Antibody Fv design against a peptidoglycan binding-like domain-containing protein from Paracoccaceae

Target sequence: MINRRNILISAPAALLCAHAATAQSAGVTVEEVRAVFEQRDRGTRMMAQRGLQGEGYYTGPIDGAWGPGTAEAYRKLIASPRYQRHASGWTWSREAQVIDTLLFLNSDAFL

Starting Fv, numbered sequentially along each chain: VH: EVQLQQSGAELVKPGASVKLSCTASGFTYTNSISHWVKQRPEQGLEWIGRIYLGNGKTKYDPKFQGKATITADTSSNSAYLQLSSLTSEDTAVYYCSRFVRHLGEEYWGQGTLVTVSA VL: DIQMTQSPSSLSASLGGKVTITCKASQDIAELLAWYQHKPGKGPRLLIHYTSILLPGIPSRFSGSGSGRDYSFSISNLEPEDIATYYCLQFLRSYTFGGGTKLEIK

Predicted starting complex, target first:
Amino acid sequence: MINRRNILISAPAALLCAHAATAQSAGVTVEEVRAVFEQRDRGTRMMAQRGLQGEGYYTGPIDGAWGPGTAEAYRKLIASPRYQRHASGWTWSREAQVIDTLLFLNSDAFL
Amino acid sequence: EVQLQQSGAELVKPGASVKLSCTASGFTYTNSISHWVKQRPEQGLEWIGRIYLGNGKTKYDPKFQGKATITADTSSNSAYLQLSSLTSEDTAVYYCSRFVRHLGEEYWGQGTLVTVSA
Amino acid sequence: DIQMTQSPSSLSASLGGKVTITCKASQDIAELLAWYQHKPGKGPRLLIHYTSILLPGIPSRFSGSGSGRDYSFSISNLEPEDIATYYCLQFLRSYTFGGGTKLEIK
């Protein structure tokens, strides 16, 4: 269901019902990140892997291929205190949040 | 209601410095980024730099390094742009913005005109 | 150091019509691109983030697409309030605005 044009309704009530929505939105899932990763061209996929490598989460080849190493790197990123502080309180578009997570380590404008 | 109020217009001489302010109200300060943008007469928008208010870290367009200094005061919910060694090329309207990433909200000030004239 | 080439520099179109504006980046910017509307006497207004995601409150007649170095922005069903200058902005490394497109409606 998530796509680039899908606008999720994020309301203040989502904070009050965070645990009901949190099975899906306890934070961005690795599966959601994979879905948007696979929609990118190869250069962008490699750039995402380079960001993970630079932070020390990824040691595999920079080839744009999603494998267990890339999945594990995103699990580490998502679990990190830095990411969790950033993700806290997100109420805007889920699609935007997933893309933000995919490229969290790549954009100077967000860090 | 959220507002970004910028300081008033400035008429300054070449070689001087000026410090512009941008104060947010009606807005909870958390994980927000303040940007500064320049628009010369009859020109497009140019990004000057930004400050992340949570940690004070800055980034500048290379054209403005040495020209611009961006600071913030979290207690007053304000950001500042200082321009040094002013020349006629610094005559412009300067806009500030505040982006709240997790809310998808962006607010802009009304702009501050700086005129550099001998 | 990333340049953004925006085309065209000006447009004239009819009410109810559709216009398309393009931006080309000097390198792959990983879809980290935004579109802004700027009207005289006001600050810029963010319309679209991450190439294609509309900000809250932005009408669906605005749209964006693209990847790599090549990006497009469209307004369908043009209305009088759409008279403005439009800018792309890359935010992969620092920020860089395109040169702008002045839209007039006739």

All structures and binding outcomes here come from computation, not measurement.

1. With light-chain L55→Q/Y95→F, predicted binding is reduced relative to the starting design, our first incumbent. L55 rests against target W92 and the glutamine does not, while position 95 makes no lasting contact either way. Losing a hydrophobic partner for the tryptophan may be the cost, though the replacements are not tested separately.

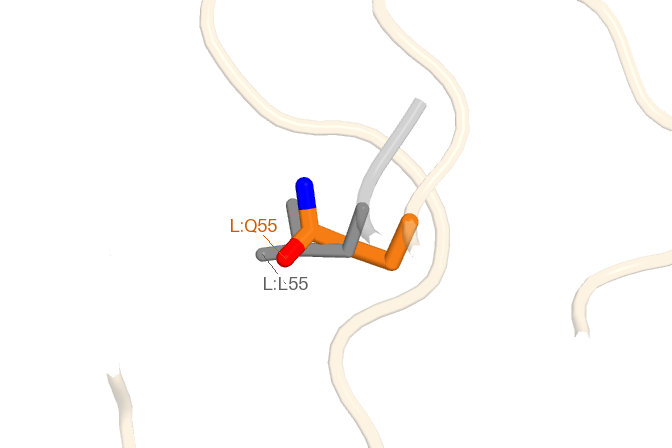
Light-chain L55→Q, with no target residue near enough to draw; in all close-ups, old side chains are gray, new ones orange and target residues blue. These views use one predicted model apiece and draw its polar contacts as dashes; the description keeps to bonds found in a majority of the models.

2. Light-chain A30→L gives a poorer predicted binder. The alanine only grazes target L103, whereas leucine reaches target T44 and M47. However, light-chain L92 loses M47 and light-chain Y50 loses target A96, so the added bulk seems to displace existing packing.

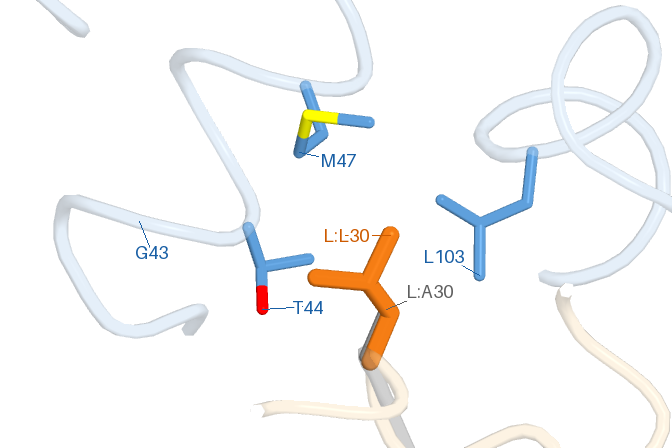
Light-chain A30→L with target G43, T44, M47 and L103.

3. Light-chain Y50→F is expected to reduce affinity. The ring still lies against target W92, A96 and D100, but without its hydroxyl it cannot hydrogen-bond to D100. That bond appears to matter, and a new backbone hydrogen bond between light-chain D28 and target D41 does not compensate.

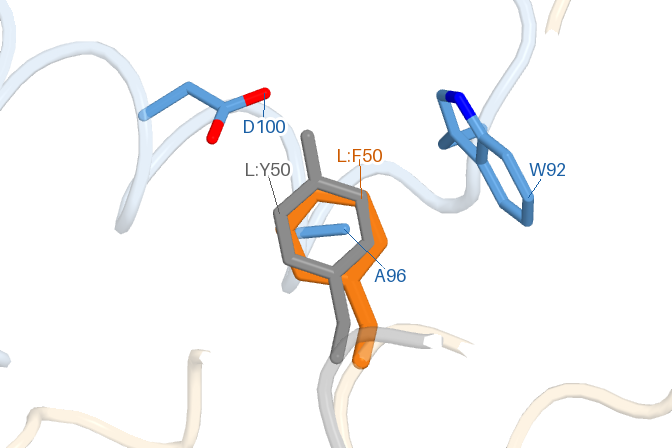
Light-chain Y50→F with target W92, A96 and D100.

4. On replacing light-chain L32→S, predicted affinity falls sharply. The leucine sits against target L103, and with serine the complex can no longer be modelled reliably. A small polar side chain probably leaves this hydrophobic patch uncovered.

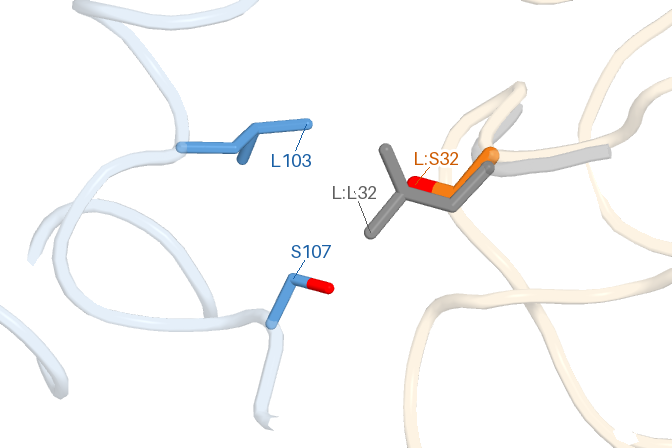
Light-chain L32→S with target L103 and S107, overlaid on the incumbent's pose.

5. Heavy-chain H102→F with light-chain Y50→D/S52→E makes a far poorer predicted binder. No dependable pose emerges. In the incumbent, H102 meets target G89 and shares a backbone hydrogen bond with target T91, while S52 has no stable partner. Y50→D is a plausible culprit, since it removes the ring and puts a carboxylate near target D100.

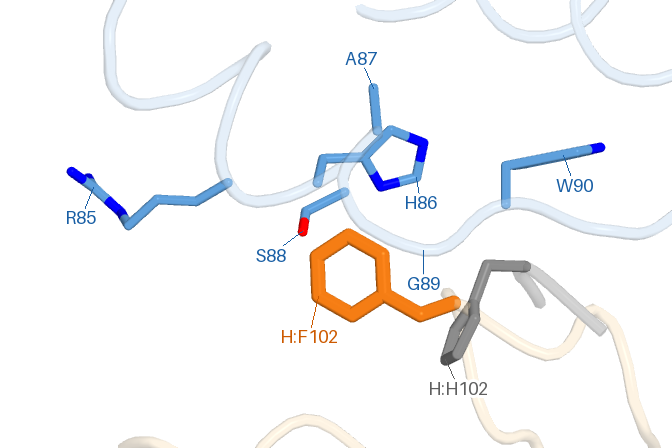
Heavy-chain H102→F with target R85, H86, G89 and W90, overlaid on the incumbent's pose.

6. Predicted binding is greatly reduced by heavy-chain N31→W with light-chain Y50→D. Again the Fv cannot be placed with confidence. N31 only brushes target H86, so suspicion falls on the aspartate shared with the previous candidate, although the bulky tryptophan could contribute.

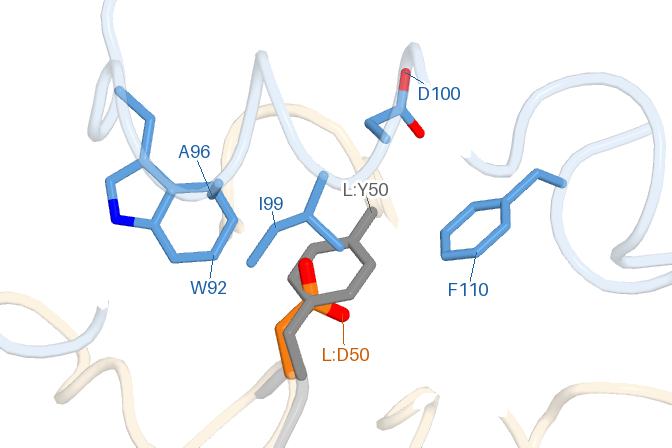
Light-chain Y50→D with target W92, A96, I99 and D100, overlaid on the incumbent's pose.

7. For light-chain L55→Y/F91→H, predicted affinity decreases. Tyrosine does not keep the leucine's contact with target W92. H91 skims target S107, as the phenylalanine did, and also A109, while heavy-chain R101 picks up target L111. As in the first candidate, the lost tryptophan contact may be responsible.

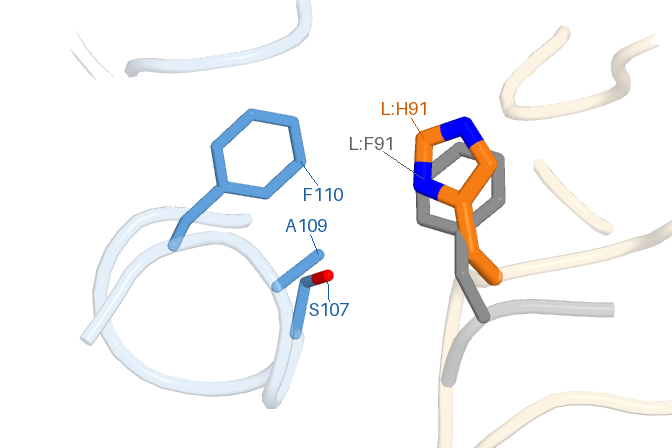
Light-chain F91→H with target S107, A109 and F110.

8. Heavy-chain Y52→H/E105→Y yields a much better predicted binder, which becomes the incumbent. The pose shifts, and H52 lies against target L111, where the tyrosine had no lasting partner. Position 105 makes no persistent contact before or after, though removing its charge might affect how CDR-H3 sits. Neither replacement can be credited alone.

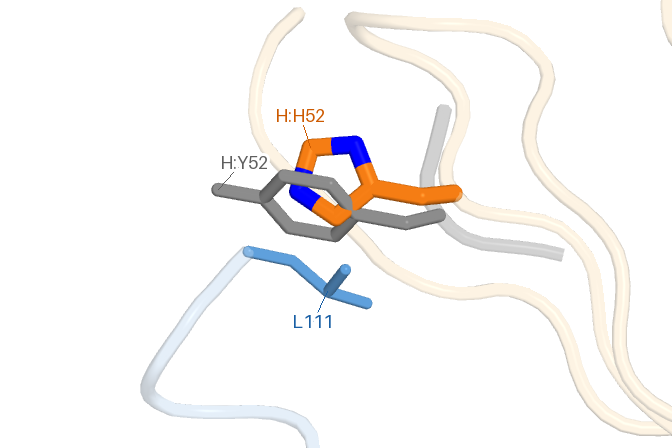
Heavy-chain Y52→H with target L111.

9. Predicted affinity rises with light-chain L55→F, and this candidate takes over as incumbent. Phenylalanine keeps the contact with target W92, plausibly offering the indole a broader nonpolar face. The pose also moves, restoring a salt bridge between heavy-chain K59 and target D108 that the starting design had, so the gain may be partly indirect.

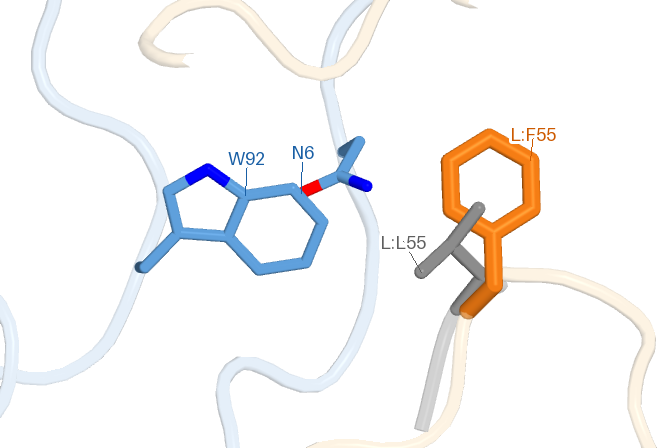
Light-chain L55→F with target N6 and W92.

10. Heavy-chain H102→A/Y105→E with light-chain F55→G is expected to reduce affinity severely. H102 had lain against target H86, G89 and W90, with a backbone hydrogen bond to T91, and F55 against target W92. Neither small residue holds any of these contacts. Position 105, acidic again, still has no stable partner.

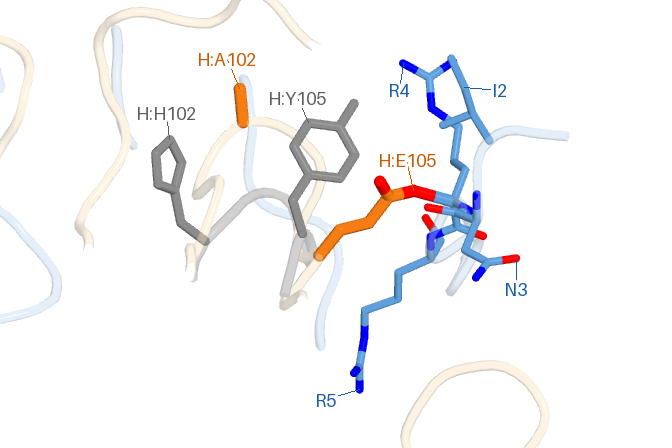
Heavy-chain H102→A/Y105→E with target I2, N3, R4 and R5.

11. With heavy-chain V100→G/H102→A and light-chain F55→G, predicted binding is improved, giving a new incumbent. Position 100 stays out of contact, A102 grazes target S88 through T91, and G55 only brushes target W92. In a shifted pose, heavy-chain G104 takes over from heavy-chain R101 in making a backbone hydrogen bond to W92. Light-chain L32 gains target S107, and light-chain Y50 gains target L103. The previous candidate shares A102 and G55, so the difference lies in adding G100, keeping Y105, or both. Glycine may let CDR-H3 settle differently, making large side chains at the two shared positions dispensable.

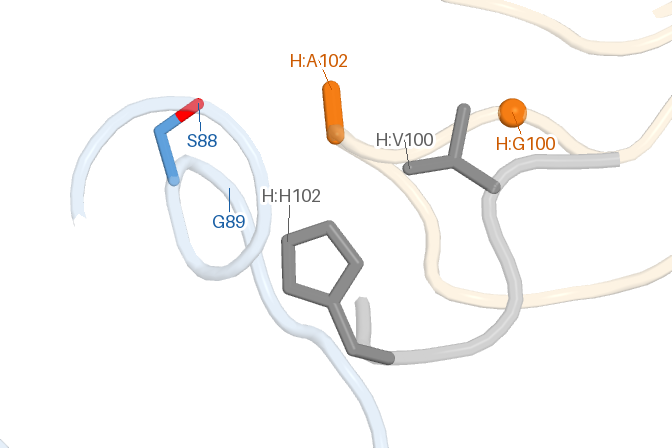
Heavy-chain V100→G/H102→A with target S88 and G89.

12. Heavy-chain N31→Q/H52→V is a poorer predicted binder. Both new side chains meet target F110, whereas N31 skimmed target R85 and H52 rested on target L111. Light-chain L32 also loses target S107, and light-chain R93 loses a hydrogen bond to target N106. Reaching F110 seems a poor exchange for these contacts along the target's C-terminal stretch.

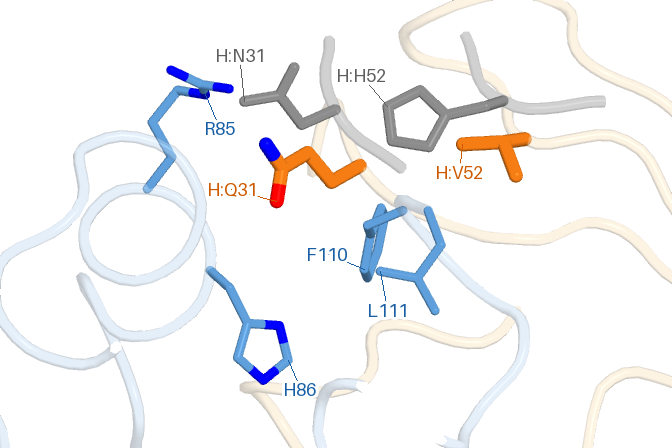
Heavy-chain N31→Q/H52→V with target R85, H86, F110 and L111.

13. Predicted affinity falls steeply for heavy-chain L103→I with light-chain Y50→D/R93→N. The model finds no trustworthy arrangement. All three original residues form hydrogen bonds: heavy-chain L103 to target T91 at the backbone, Y50 to target D100, and R93 to target N106. Y50 also covers target I99 and L103. Charge repulsion from the aspartate is again plausible, but not isolated.

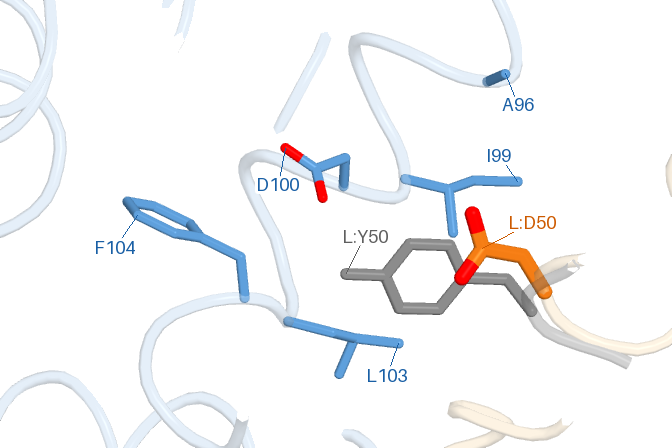
Light-chain Y50→D with target A96, I99, D100, L103 and F104, overlaid on the incumbent's pose.

14. Light-chain Y50→H/L92→D gives a much poorer predicted binder. Its placement on the target is uncertain. Histidine is shorter than tyrosine and may not reproduce its packing or its bond to target D100. L92 had rested against target M47 and N106, and a carboxylate is an unlikely match for methionine.

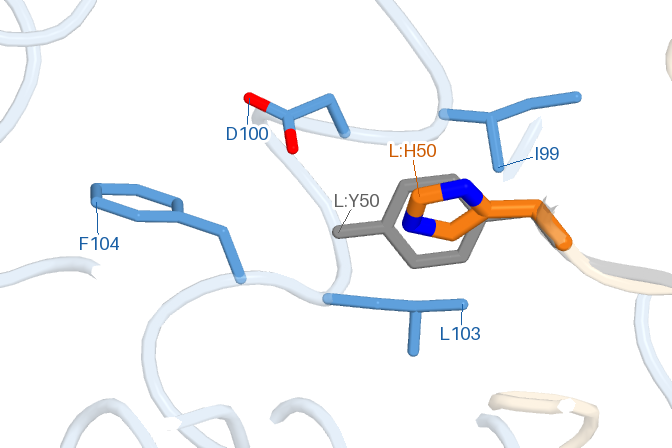
Light-chain Y50→H with target I99, D100, L103 and F104, overlaid on the incumbent's pose.

15. Heavy-chain I33→Y with light-chain Y95→W is expected to reduce affinity. Y33 keeps target A109 and adds a hydrogen bond to the backbone of target F110, but W95 only grazes target D108, against which Y95 sat firmly. Heavy-chain A102 gains target H86 and light-chain F91 gains a backbone bond to D108, while light-chain R93 loses its hydrogen bonding to target N106. The losses apparently outweigh the gains.

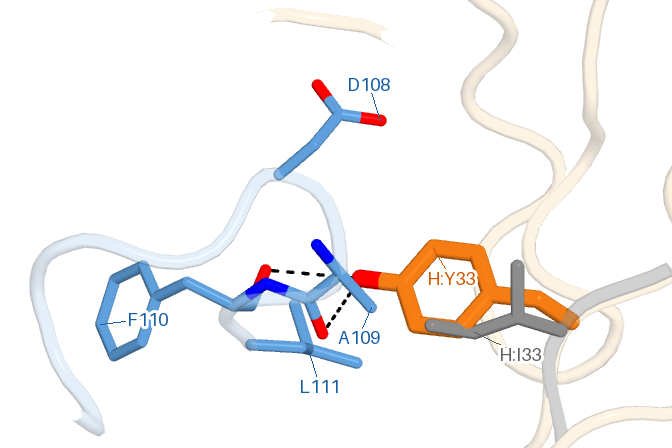
Heavy-chain I33→Y with target D108, A109, F110 and L111.

16. Combining heavy-chain I33→S with light-chain E31→P/I53→F makes predicted affinity decrease greatly. Serine lets go of target A109. Proline touches target L103 but cannot keep the glutamate's salt bridge to target R40. F53 retains target A96 and I99 while trading W92 for E95. Light-chain A30 also loses target T44 and M47, and light-chain Y50 loses target L103, so the damage is probably spread across several sites.

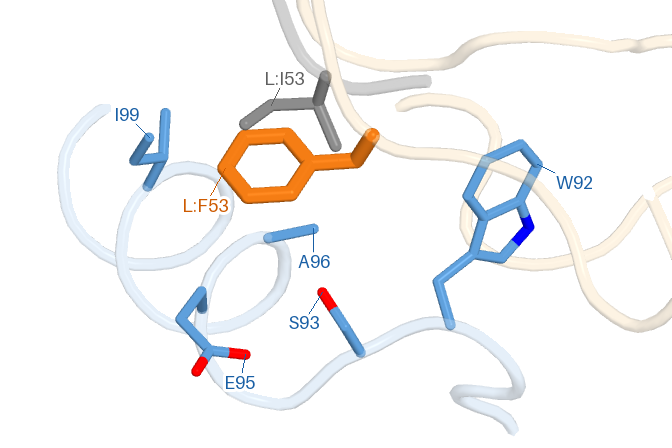
Light-chain I53→F with target W92, E95, A96 and I99.

17. Heavy-chain G104→Y leaves predicted binding essentially unchanged, and the incumbent stays. The tyrosine lies against target W90, W92 and D100, but the glycine's backbone hydrogen bond to W92 disappears. The new packing and the lost bond may roughly cancel.

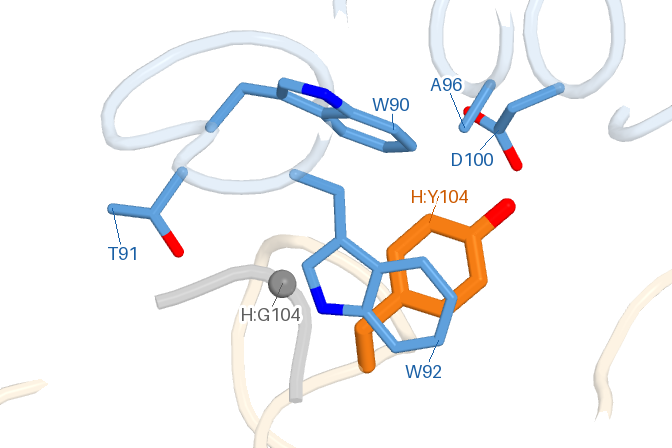
Heavy-chain G104→Y with target W90, T91, W92, A96 and D100.

18. After light-chain L32→G, predicted binding is drastically reduced. Leucine spans target L103, N106 and S107, and glycine holds none of them. Light-chain R93 also loses its hydrogen bonding to N106. Together with the serine result, this suggests that the leucine's bulk both covers the patch and supports neighbouring contacts.

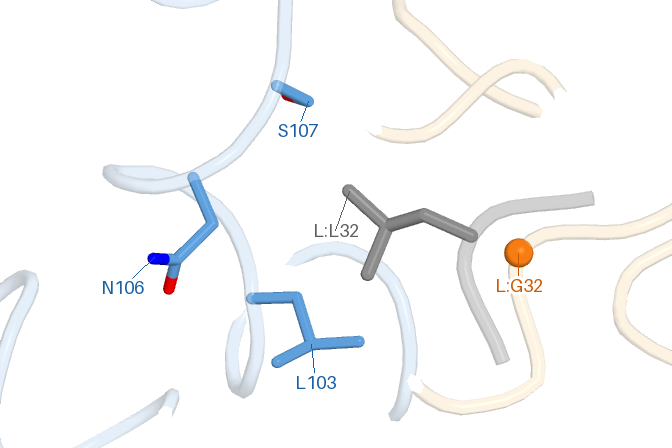
Light-chain L32→G with target L103, N106 and S107.

The best design is candidate 11, a far better predicted binder than the start, with a confidently modelled interface. It carries heavy-chain Y52→H/V100→G/H102→A/E105→Y and light-chain L55→G.

Final sequence: VH: EVQLQQSGAELVKPGASVKLSCTASGFTYTNSISHWVKQRPEQGLEWIGRIHLGNGKTKYDPKFQGKATITADTSSNSAYLQLSSLTSEDTAVYYCSRFGRALGYEYWGQGTLVTVSA VL: DIQMTQSPSSLSASLGGKVTITCKASQDIAELLAWYQHKPGKGPRLLIHYTSILGPGIPSRFSGSGSGRDYSFSISNLEPEDIATYYCLQFLRSYTFGGGTKLEIK

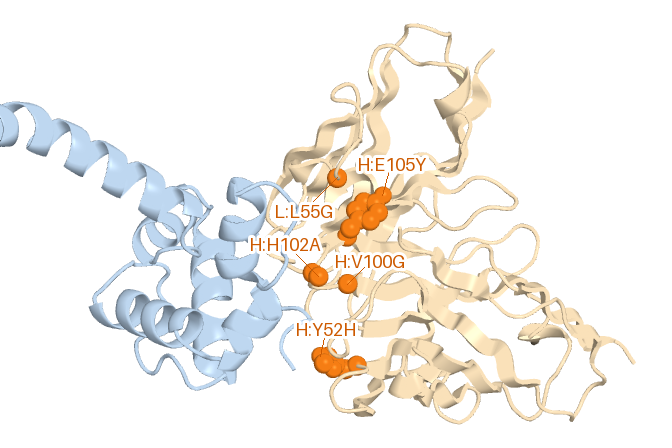
The final complex, with the target pale blue, the binder pale orange and side chains that differ from the start as orange spheres.

The predictions favor a light chain that covers the target's helix around I99, D100 and L103. The clearest preferences are a bulky hydrophobic leucine at light-chain 32 and a tyrosine at light-chain 50, whose hydroxyl bonds to target D100. Beside them, light-chain 30 does better as alanine than leucine, light-chain L92 covers target M47, and light-chain E31 pairs with target R40.

Target W92 is surrounded by light-chain L46, H49, I53 and P56. Phenylalanine at light-chain 55 helps in an earlier pose, but glycine serves once heavy-chain G100, A102 and Y105 are present and heavy-chain L103 and G104 make backbone hydrogen bonds to target T91 and W92. These residues are best kept as a set.

At the target's C-terminus, the favored design has light-chain R93 hydrogen-bonded to N106, light-chain Y95 and basic heavy-chain R50 and K59 at D108, heavy-chain I33 on A109, and heavy-chain H52 on L111. Most of these are supported only by combined replacements or by the modelled contacts.

The predictions argue against shrinking light-chain L32, removing the hydroxyl of light-chain Y50 or putting an acid there, and adding bulk that wins new contacts at the expense of established ones.